User: What is the target, and where does the binder sit?

Model: The target is a pyridoxamine 5'-phosphate oxidase N-terminal domain-containing protein from Actinomycetes. The site spans strands, short helices and neighbouring loops, mixing aromatic, polar and charged side chains. All structures and binding effects here are computed, not measured.

User: Here is the target sequence: MSANLTTVNPPARAFDQRIRDTLDRLEHDVDAWFATADPAGLPYLVPLSFLWDGQALLVSTARTNPTARFLEATGKVRVALGPTRDVVLIDAEVREVIPAAEIPAEVGDAFAVKAGFDPRKQRGAYPYFRIVPLQVQAWREANELAGRDLMIDGKWLSAPDTDRSPAAG

And the starting 82-residue minibinder, our first parent sequence: DDDDDDDALFAEISRMFPNFDEAAIRRLVEYMSDDSFDLSDLQDAFRNDSILVDDSSEITDEEIQISWIRLKQARREARARQ

Predicted structure:
Amino acid sequence: MSANLTTVNPPARAFDQRIRDTLDRLEHDVDAWFATADPAGLPYLVPLSFLWDGQALLVSTARTNPTARFLEATGKVRVALGPTRDVVLIDAEVREVIPAAEIPAEVGDAFAVKAGFDPRKQRGAYPYFRIVPLQVQAWREANELAGRDLMIDGKWLSAPDTDRSPAAG
Amino acid sequence: DDDDDDDALFAEISRMFPNFDEAAIRRLVEYMSDDSFDLSDLQDAFRNDSILVDDSSEITDEEIQISWIRLKQARREARARQ
Repeated sequence: MSANLTTVNPPARAFDQRIRDTLDRLEHDVDAWFATADPAGLPYLVPLSFLWDGQALLVSTARTNPTARFLEATGKVRVALGPTRDVVLIDAEVREVIPAAEIPAEVGDAFAVKAGFDPRKQRGAYPYFRIVPLQVQAWREANELAGRDLMIDGKWLSAPDTDRSPAAG
Repeated sequence: DDDDDDDALFAEISRMFPNFDEAAIRRLVEYMSDDSFDLSDLQDAFRNDSILVDDSSEITDEEIQISWIRLKQARREARARQ
């Protein structure tokens, strides 16, 4: 116990700061890890570039790729952003699969800039998958495990009164 | 300058594709210097460019997309060193 005080972790972020930092990663990070599973539950993990649209992550890959097949088959995905000591973990579901020809031009342009490729120009089918978060957790060191839930049931939480107290950290 | 960017990019691409020969790595460096070169162009190059095709024959389309993510990162990092 005392040794941890002399090799200090930074103070735990306030709840509202964790939400701001999480939204900042979603806005500015180019790539994230996407974990899917086949229908039998065998896990599959790849990085994808994504666009955060304010409510969902938009990704695209060839319809024939395993990630696309598993997203279409199960509708479920876990997403990880940030390093393991400053992590954002997202439990999410696929709410829309949008053919590249049907994406609104503004969204397609924003995706192409952020992700560095344009699904609308690819040979073969590169649908967009709109992935909506249901649960979001974020923490850095062990002193942030309390309060790590930022979203439950698709809704961003408000900090409890005790969690917003300066003394509670 | 451009020469330092190419050297840094060559080193990173060599690490990403250890089985590619030097000519293939040099060709990828040339492609990545063009900001209009995108994922579709990379997939086409891996399948149709005579300098690349033998080295890339067992790389799947999804692995090419994953590689594209790393190539963009390598290019971004090489440019940031300047």

If Glu62Arg and Ile69Lys were adopted in the binder, would they be worth keeping?

Model: No, predicted binding declines sharply. In helix 4, Glu62 hydrogen-bonds to the target's Tyr44 and Thr67, while Ile69 rests against target Asp31, Pro47 and Leu48. The design has no reliable pose. Reversing one charge and putting another on a largely nonpolar patch could each hurt.

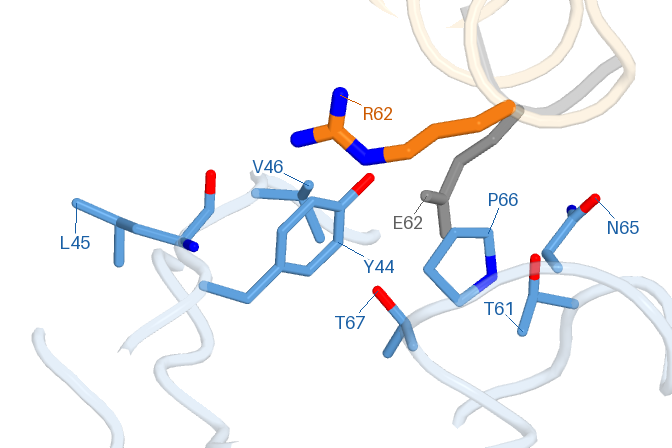
Glu62Arg, overlaid on the parent's pose near target Tyr44, Asn65 and Thr67, with the old side chain gray, the new orange and target residues blue. Throughout, dashed lines are the polar contacts of just the one model drawn; the text goes by what most predictions agree on, which may be fewer bonds.

User: With Ser40Thr, Glu62Trp and Lys72Thr, would binding suffer?

Model: Yes, severely, the predictions say. The pose becomes uncertain. Tryptophan lacks Glu62's carboxylate, and threonine is probably too short to copy Lys72's hydrogen bonds to target Ser49 and the Ala115 backbone. Binder Ser40 bonds to target Gln122 through its backbone, which threonine could preserve.

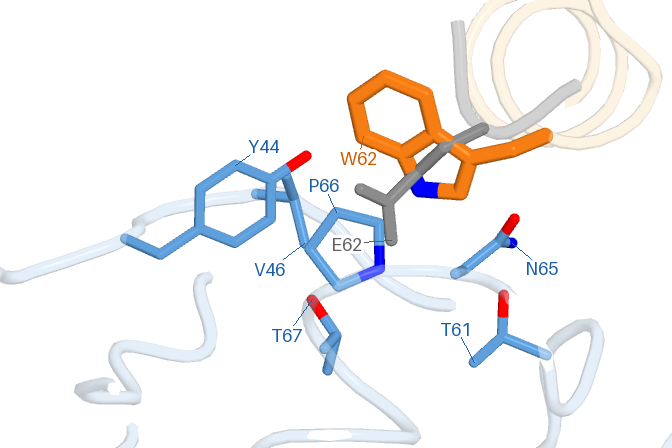
Glu62Trp near target Tyr44, Asn65 and Thr67.

User: Does the design with Leu39Phe, Glu62Arg and Ile66Val bind better than the parent sequence?

Model: No, it is a far poorer binder in the model. Leu39, in helix 3, nestles against target Phe117 and Tyr126, and Ile66 against target Val46 and Pro47. Both nonpolar contacts change size alongside the charge reversal, and without a dependable pose the blame cannot be divided.

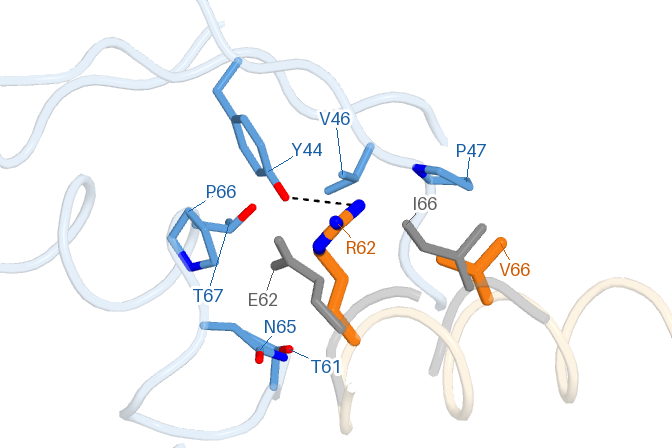
Glu62Arg and Ile66Val near target Tyr44, Val46 and Pro47.

User: Would skipping Ile69Tyr with Lys72Thr mean missing a better binder?

Model: No, predicted binding declines. No clear pose emerges. Tyrosine may crowd the place Ile69 fills beside target Leu48, while threonine gives up lysine's reach and charge.

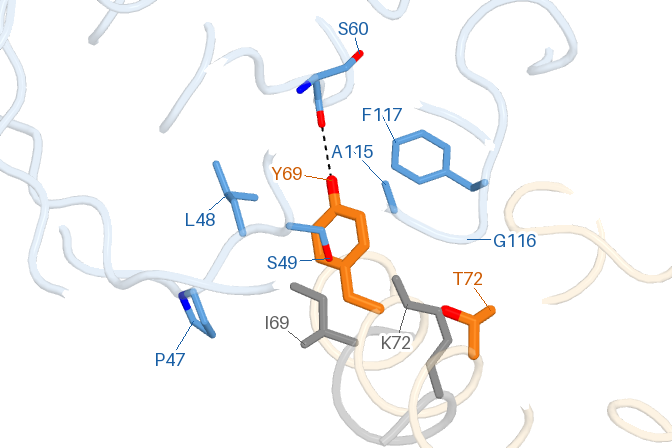
Ile69Tyr and Lys72Thr near target Leu48, Ser49 and Ala115.

User: Good or bad for binding: Phe46Leu?

Model: Good, by prediction, so this becomes the parent sequence. Neither side chain at this helix 3 position steadily touches the target. However, the binder's loop residue Asp38 now lies against target Phe117 and hydrogen-bonds to the Asp118 backbone. Repacking within the binder may position that loop better.

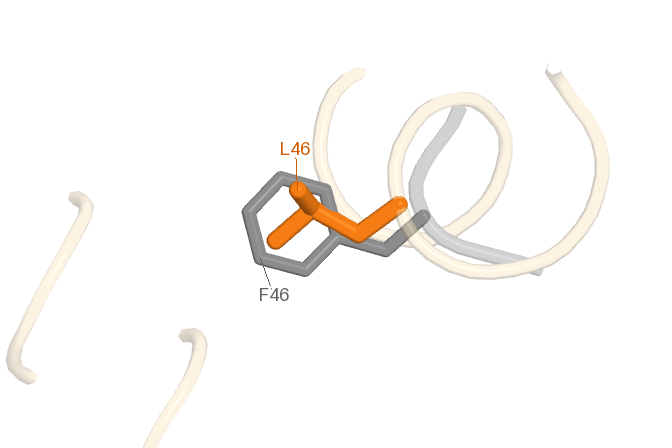
Phe46Leu, with no target residue close enough to draw.

User: Would Ser40Asp, Asp41Ser and Glu62Arg be worth adopting?

Model: No, predicted binding falls steeply. Ser40 now hydrogen-bonds with target Gln122 and Arg123, while Asp41 only grazes Arg123. The design cannot be placed reliably. Arg62 is a recurring suspect, but it never appears alone.

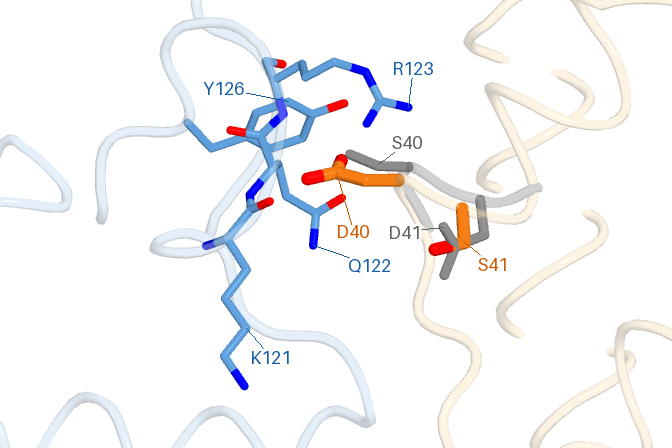
Ser40Asp and Asp41Ser, overlaid on the parent's pose near target Gln122 and Arg123.

User: Would binding suffer with Asp38Ser and Gln65Glu?

Model: Yes, heavily, in the model. Ser38 loses Asp38's hold on target Phe117, Asp118 and Gln122, and binder Ser40 and Lys72 also shed contacts. Glu65 trades Gln65's bond to the target's Ser60 backbone for bonds to target Ala62, Asn65 and Tyr126, keeping Thr61. Those additions apparently fail to compensate.

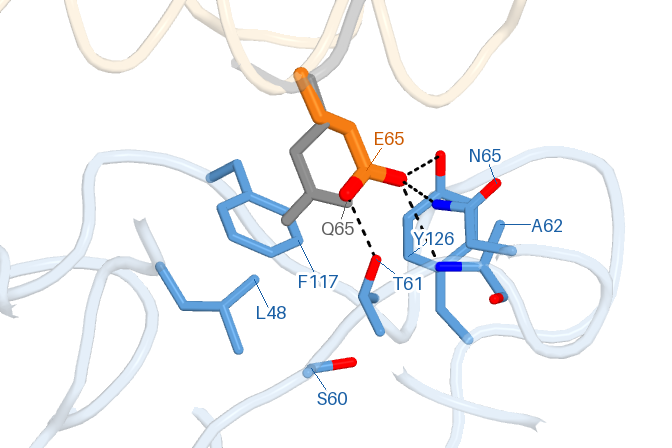
Gln65Glu near target Ser60, Thr61, Asn65 and Tyr126.

User: Is the Ser40Leu design better than the parent sequence?

Model: No, it is predicted to be poorer. Leucine keeps the backbone bond to target Gln122 and leans on Arg123, but serine's other hydrogen bonds there vanish. Binder Leu39 gains contact with Gln122, while Asp38 loses its bond to target Asp118. Here the lost polar contacts seem to outweigh the packing.

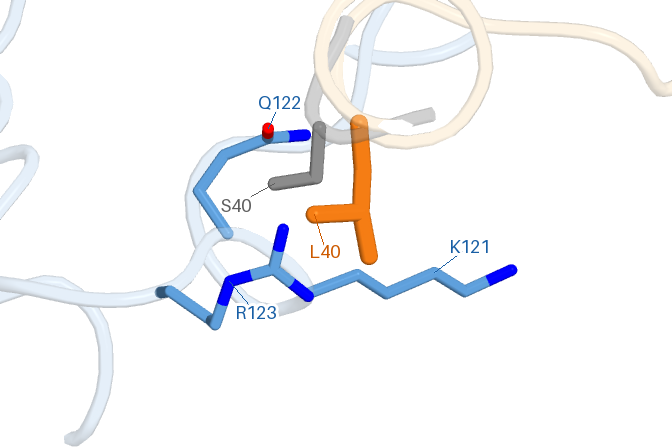
Ser40Leu near target Lys121, Gln122 and Arg123.

User: Would skipping Gln43Pro, Asp44Arg and Lys72Arg cost us a better binder?

Model: No, expected binding drops greatly. The pose is unresolved. Proline removes Gln43's hydrogen bond to target Tyr126 and may kink helix 3. Arg44 puts a like charge opposite target Arg123, where Asp44 forms a salt bridge. Any effect of the milder Lys72Arg is obscured.

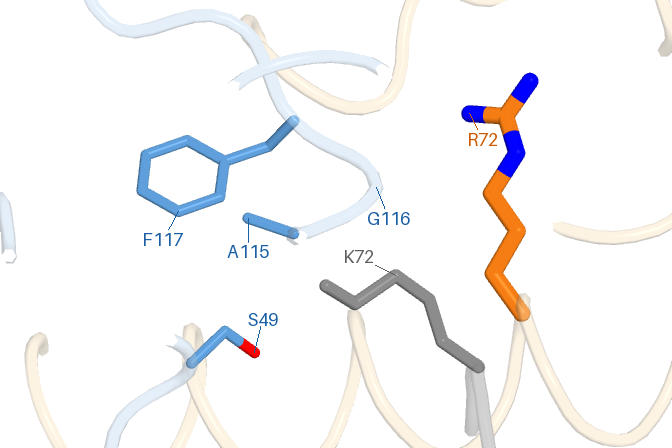
Lys72Arg near target Ser49, Ala115 and Gly116.

User: Good or bad: Asp61Gly?

Model: Very bad, as predicted. Asp61 only brushes target Asn65, so its contacts do not explain why the pose becomes unreliable. Flexible glycine may loosen helix 4 right beside the binder's Glu62.

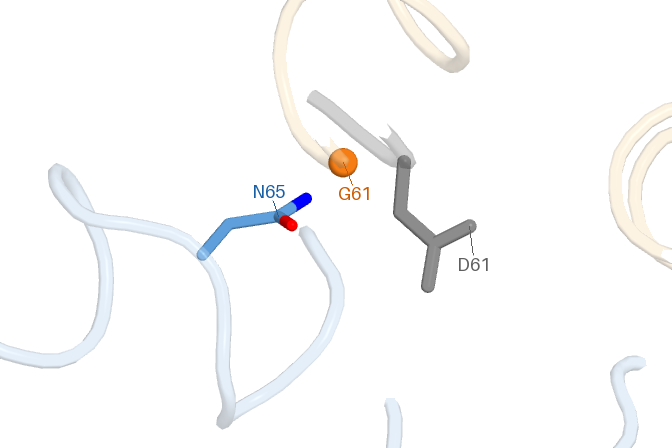
Asp61Gly near target Asn65.

User: Are Leu39Ile, Asp61Leu and Glu62Asp worth keeping?

Model: No, computed binding declines sharply. There is no trustworthy pose. Asp62 keeps the charge but may fall short of target Tyr44 and Thr67. Isoleucine branches differently against target Phe117, and Leu61 removes another acid, so several causes are possible.

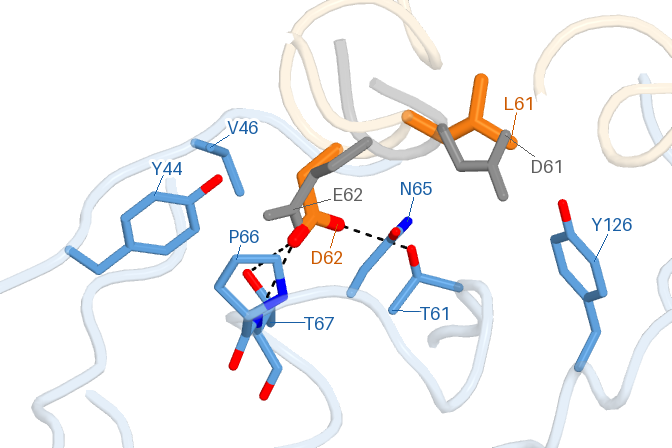
Glu62Asp and Asp61Leu near target Tyr44, Asn65 and Thr67.

User: Would Ser36Ala hurt binding?

Model: Yes, a great deal, by prediction. Neither residue steadily contacts the target, yet binder Asp38 loses target Phe117 and Asp118, and Ser40 stops packing against Gln122. Serine's hydroxyl may shape the loop that presents Asp38.

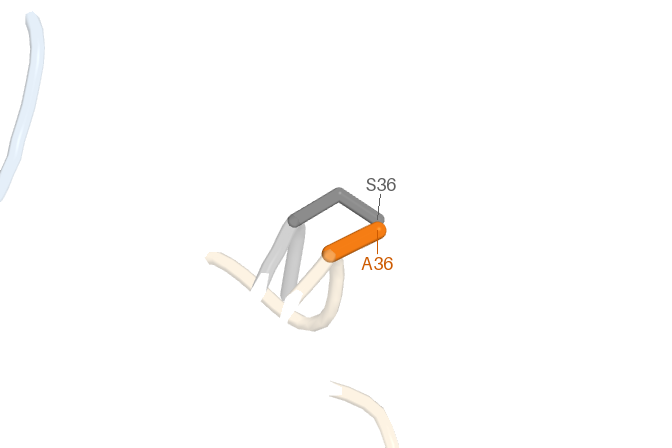
Ser36Ala, with no target residue close enough to draw.

User: Do Leu39Ile, Ile66Val and Gln73Arg make a better binder?

Model: No, a much poorer one in the model. Arginine might pair with target Asp31, which Gln73 skims, but no credible pose supports that. Reshaping Leu39 and trimming Ile66 may loosen nonpolar packing on both helices.

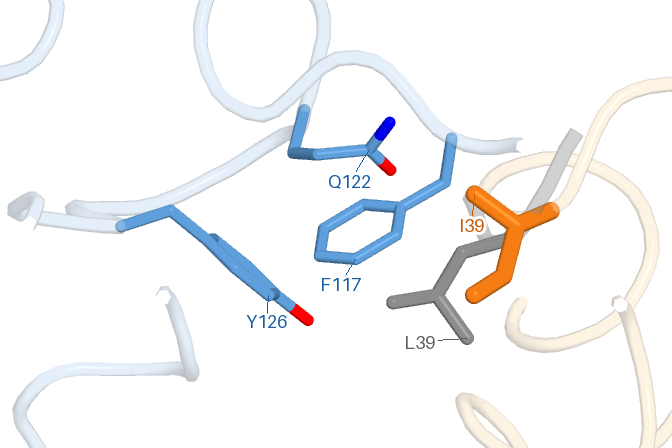
Leu39Ile near target Phe117, Gln122 and Tyr126.

User: Would leaving out Asp38Asn mean missing an improvement?

Model: No, predicted binding plunges. Asparagine merely grazes target Gly116, giving up Phe117, Asp118 and Gln122, and binder Ser40 loses contacts with Gln122 too. The side chains are similar in size, so the carboxylate probably matters, perhaps as a stronger acceptor for the target's backbone NH.

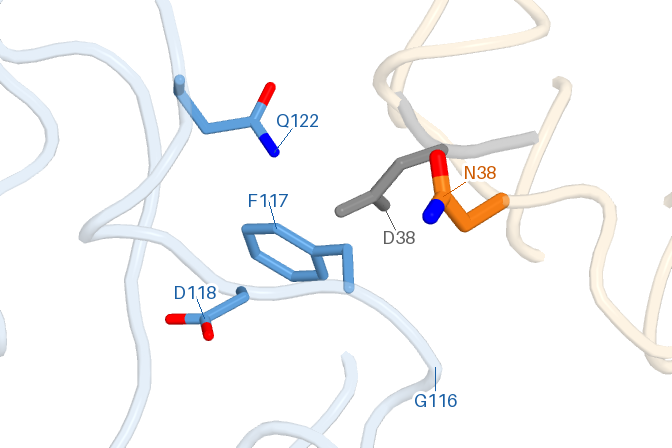
Asp38Asn near target Phe117, Asp118 and Gln122.

User: Good or bad: Gln43Glu, Trp68Phe and Arg70Leu?

Model: Good, the predictions say, and all three join the parent sequence. Glu43 exchanges a hydrogen bond to target Tyr126 for a salt bridge with Arg123. Phe68 packs against target Phe117, replacing tryptophan's bond to the Gly116 backbone. Position 70 stays clear of the target.

Elsewhere, binder Leu39 gains target Gln122, Gln73 bonds to target Asp31, and Lys72 bonds to the target's Gly116 backbone instead of Ser49. Binder Glu62 loses target Thr67. Charge pairing and aromatic packing are plausible contributors, but neither is isolated.

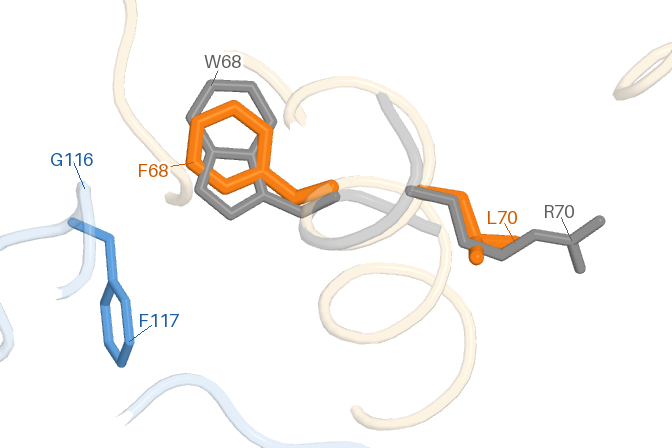
Trp68Phe and Arg70Leu, with target Gly116 and Phe117.

User: Would Glu62Asn be worth adopting?

Model: No, predicted binding declines. Asparagine still hydrogen-bonds to target Tyr44 and touches Asn65, even adding a backbone bond there, but no longer packs against Tyr44. Glutamate's combination of length and negative charge seems to suit this spot.

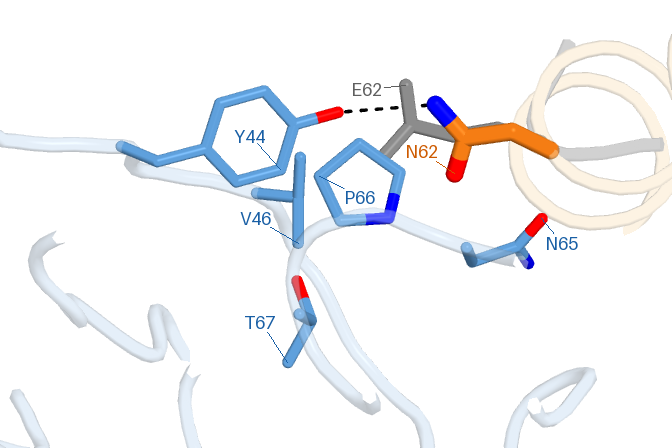
Glu62Asn near target Tyr44 and Asn65.

User: Would binding suffer with Leu39Asn, Arg47Gln and Arg76Ile?

Model: Yes, badly, in the model. The pose is undetermined. Asn39 puts a polar group where leucine meets target Phe117 and Tyr126. Ile76 cannot replace the salt bridge to target Asp31 made by Arg76, which also rests on target Val30. Binder Arg47 has no steady contact to lose.

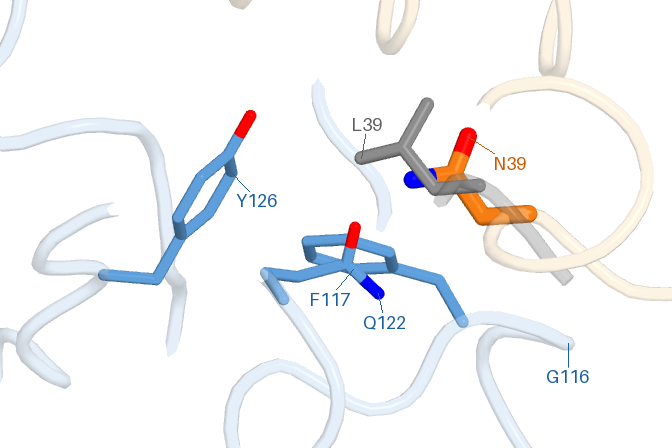
Leu39Asn near target Phe117, Gln122 and Tyr126.

User: Do Asp5Glu and Ser40Leu beat the parent sequence?

Model: Yes, this is predicted to be the better binder, and both are kept. Leu40 retains the backbone bond to target Gln122 and shifts its packing from Gln122 to Arg123. Binder Asp38 gains a bond to Gln122 and this time keeps target Asp118. Position 5, in helix 1, makes no steady contact. Since Ser40Leu alone fares worse in an earlier parent, the difference may reflect Glu5, the intervening mutations, or both.

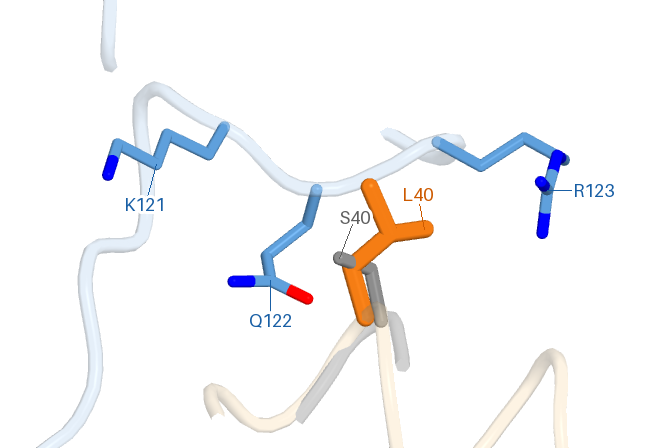
Ser40Leu near target Lys121, Gln122 and Arg123.

User: Which design is best overall?

Model: That one, combining Asp5Glu, Ser40Leu, Gln43Glu, Phe46Leu, Trp68Phe and Arg70Leu. Its modelled interface is confident, and it is predicted to bind far better than the start.

Its sequence is: DDDDEDDALFAEISRMFPNFDEAAIRRLVEYMSDDSFDLLDLEDALRNDSILVDDSSEITDEEIQISFILLKQARREARARQ

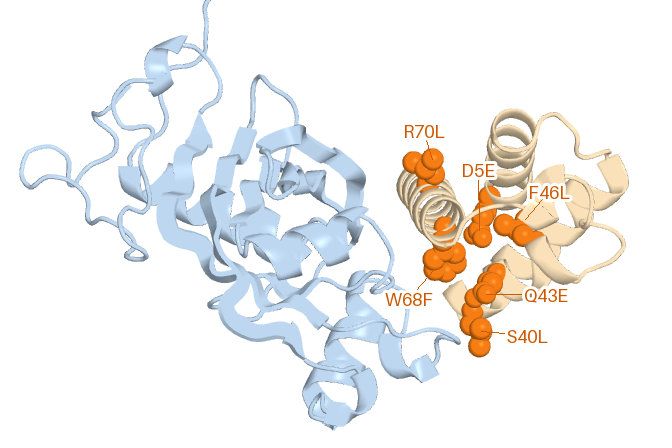
The final complex, with the target pale blue, the binder pale orange and side chains that differ from the start as orange spheres.

User: What does this target want from a binder?

Model: Around helix 3, the predictions favor Asp38 against the target's Phe117, Asp118 and Gln122, nonpolar Leu39 against Phe117 and Tyr126, and acids at 43 and 44 facing Arg123. Binder position 40 offers a backbone bond, and its preferred side chain depends on context. Ser36 and Leu46 appear to help indirectly.

On helix 4, they favor Glu62 at target Tyr44 and Gln65 at target Ser60 and Thr61. Nonpolar Ile66, Phe68 and Ile69 cover target Pro47, Phe117 and Leu48, respectively. Long Lys72 reaches the target's Ala115 backbone, while Gln73 and Arg76 engage target Asp31. Many of these preferences rest on combined mutations.

The clearest things to avoid are neutralizing Asp38, removing Ser36's hydroxyl, putting glycine at 61 and swapping Glu62 for asparagine. Less certainly, the predictions disfavor positive charge at binder positions 44 and 62, and polar replacements for Leu39 or Ile69.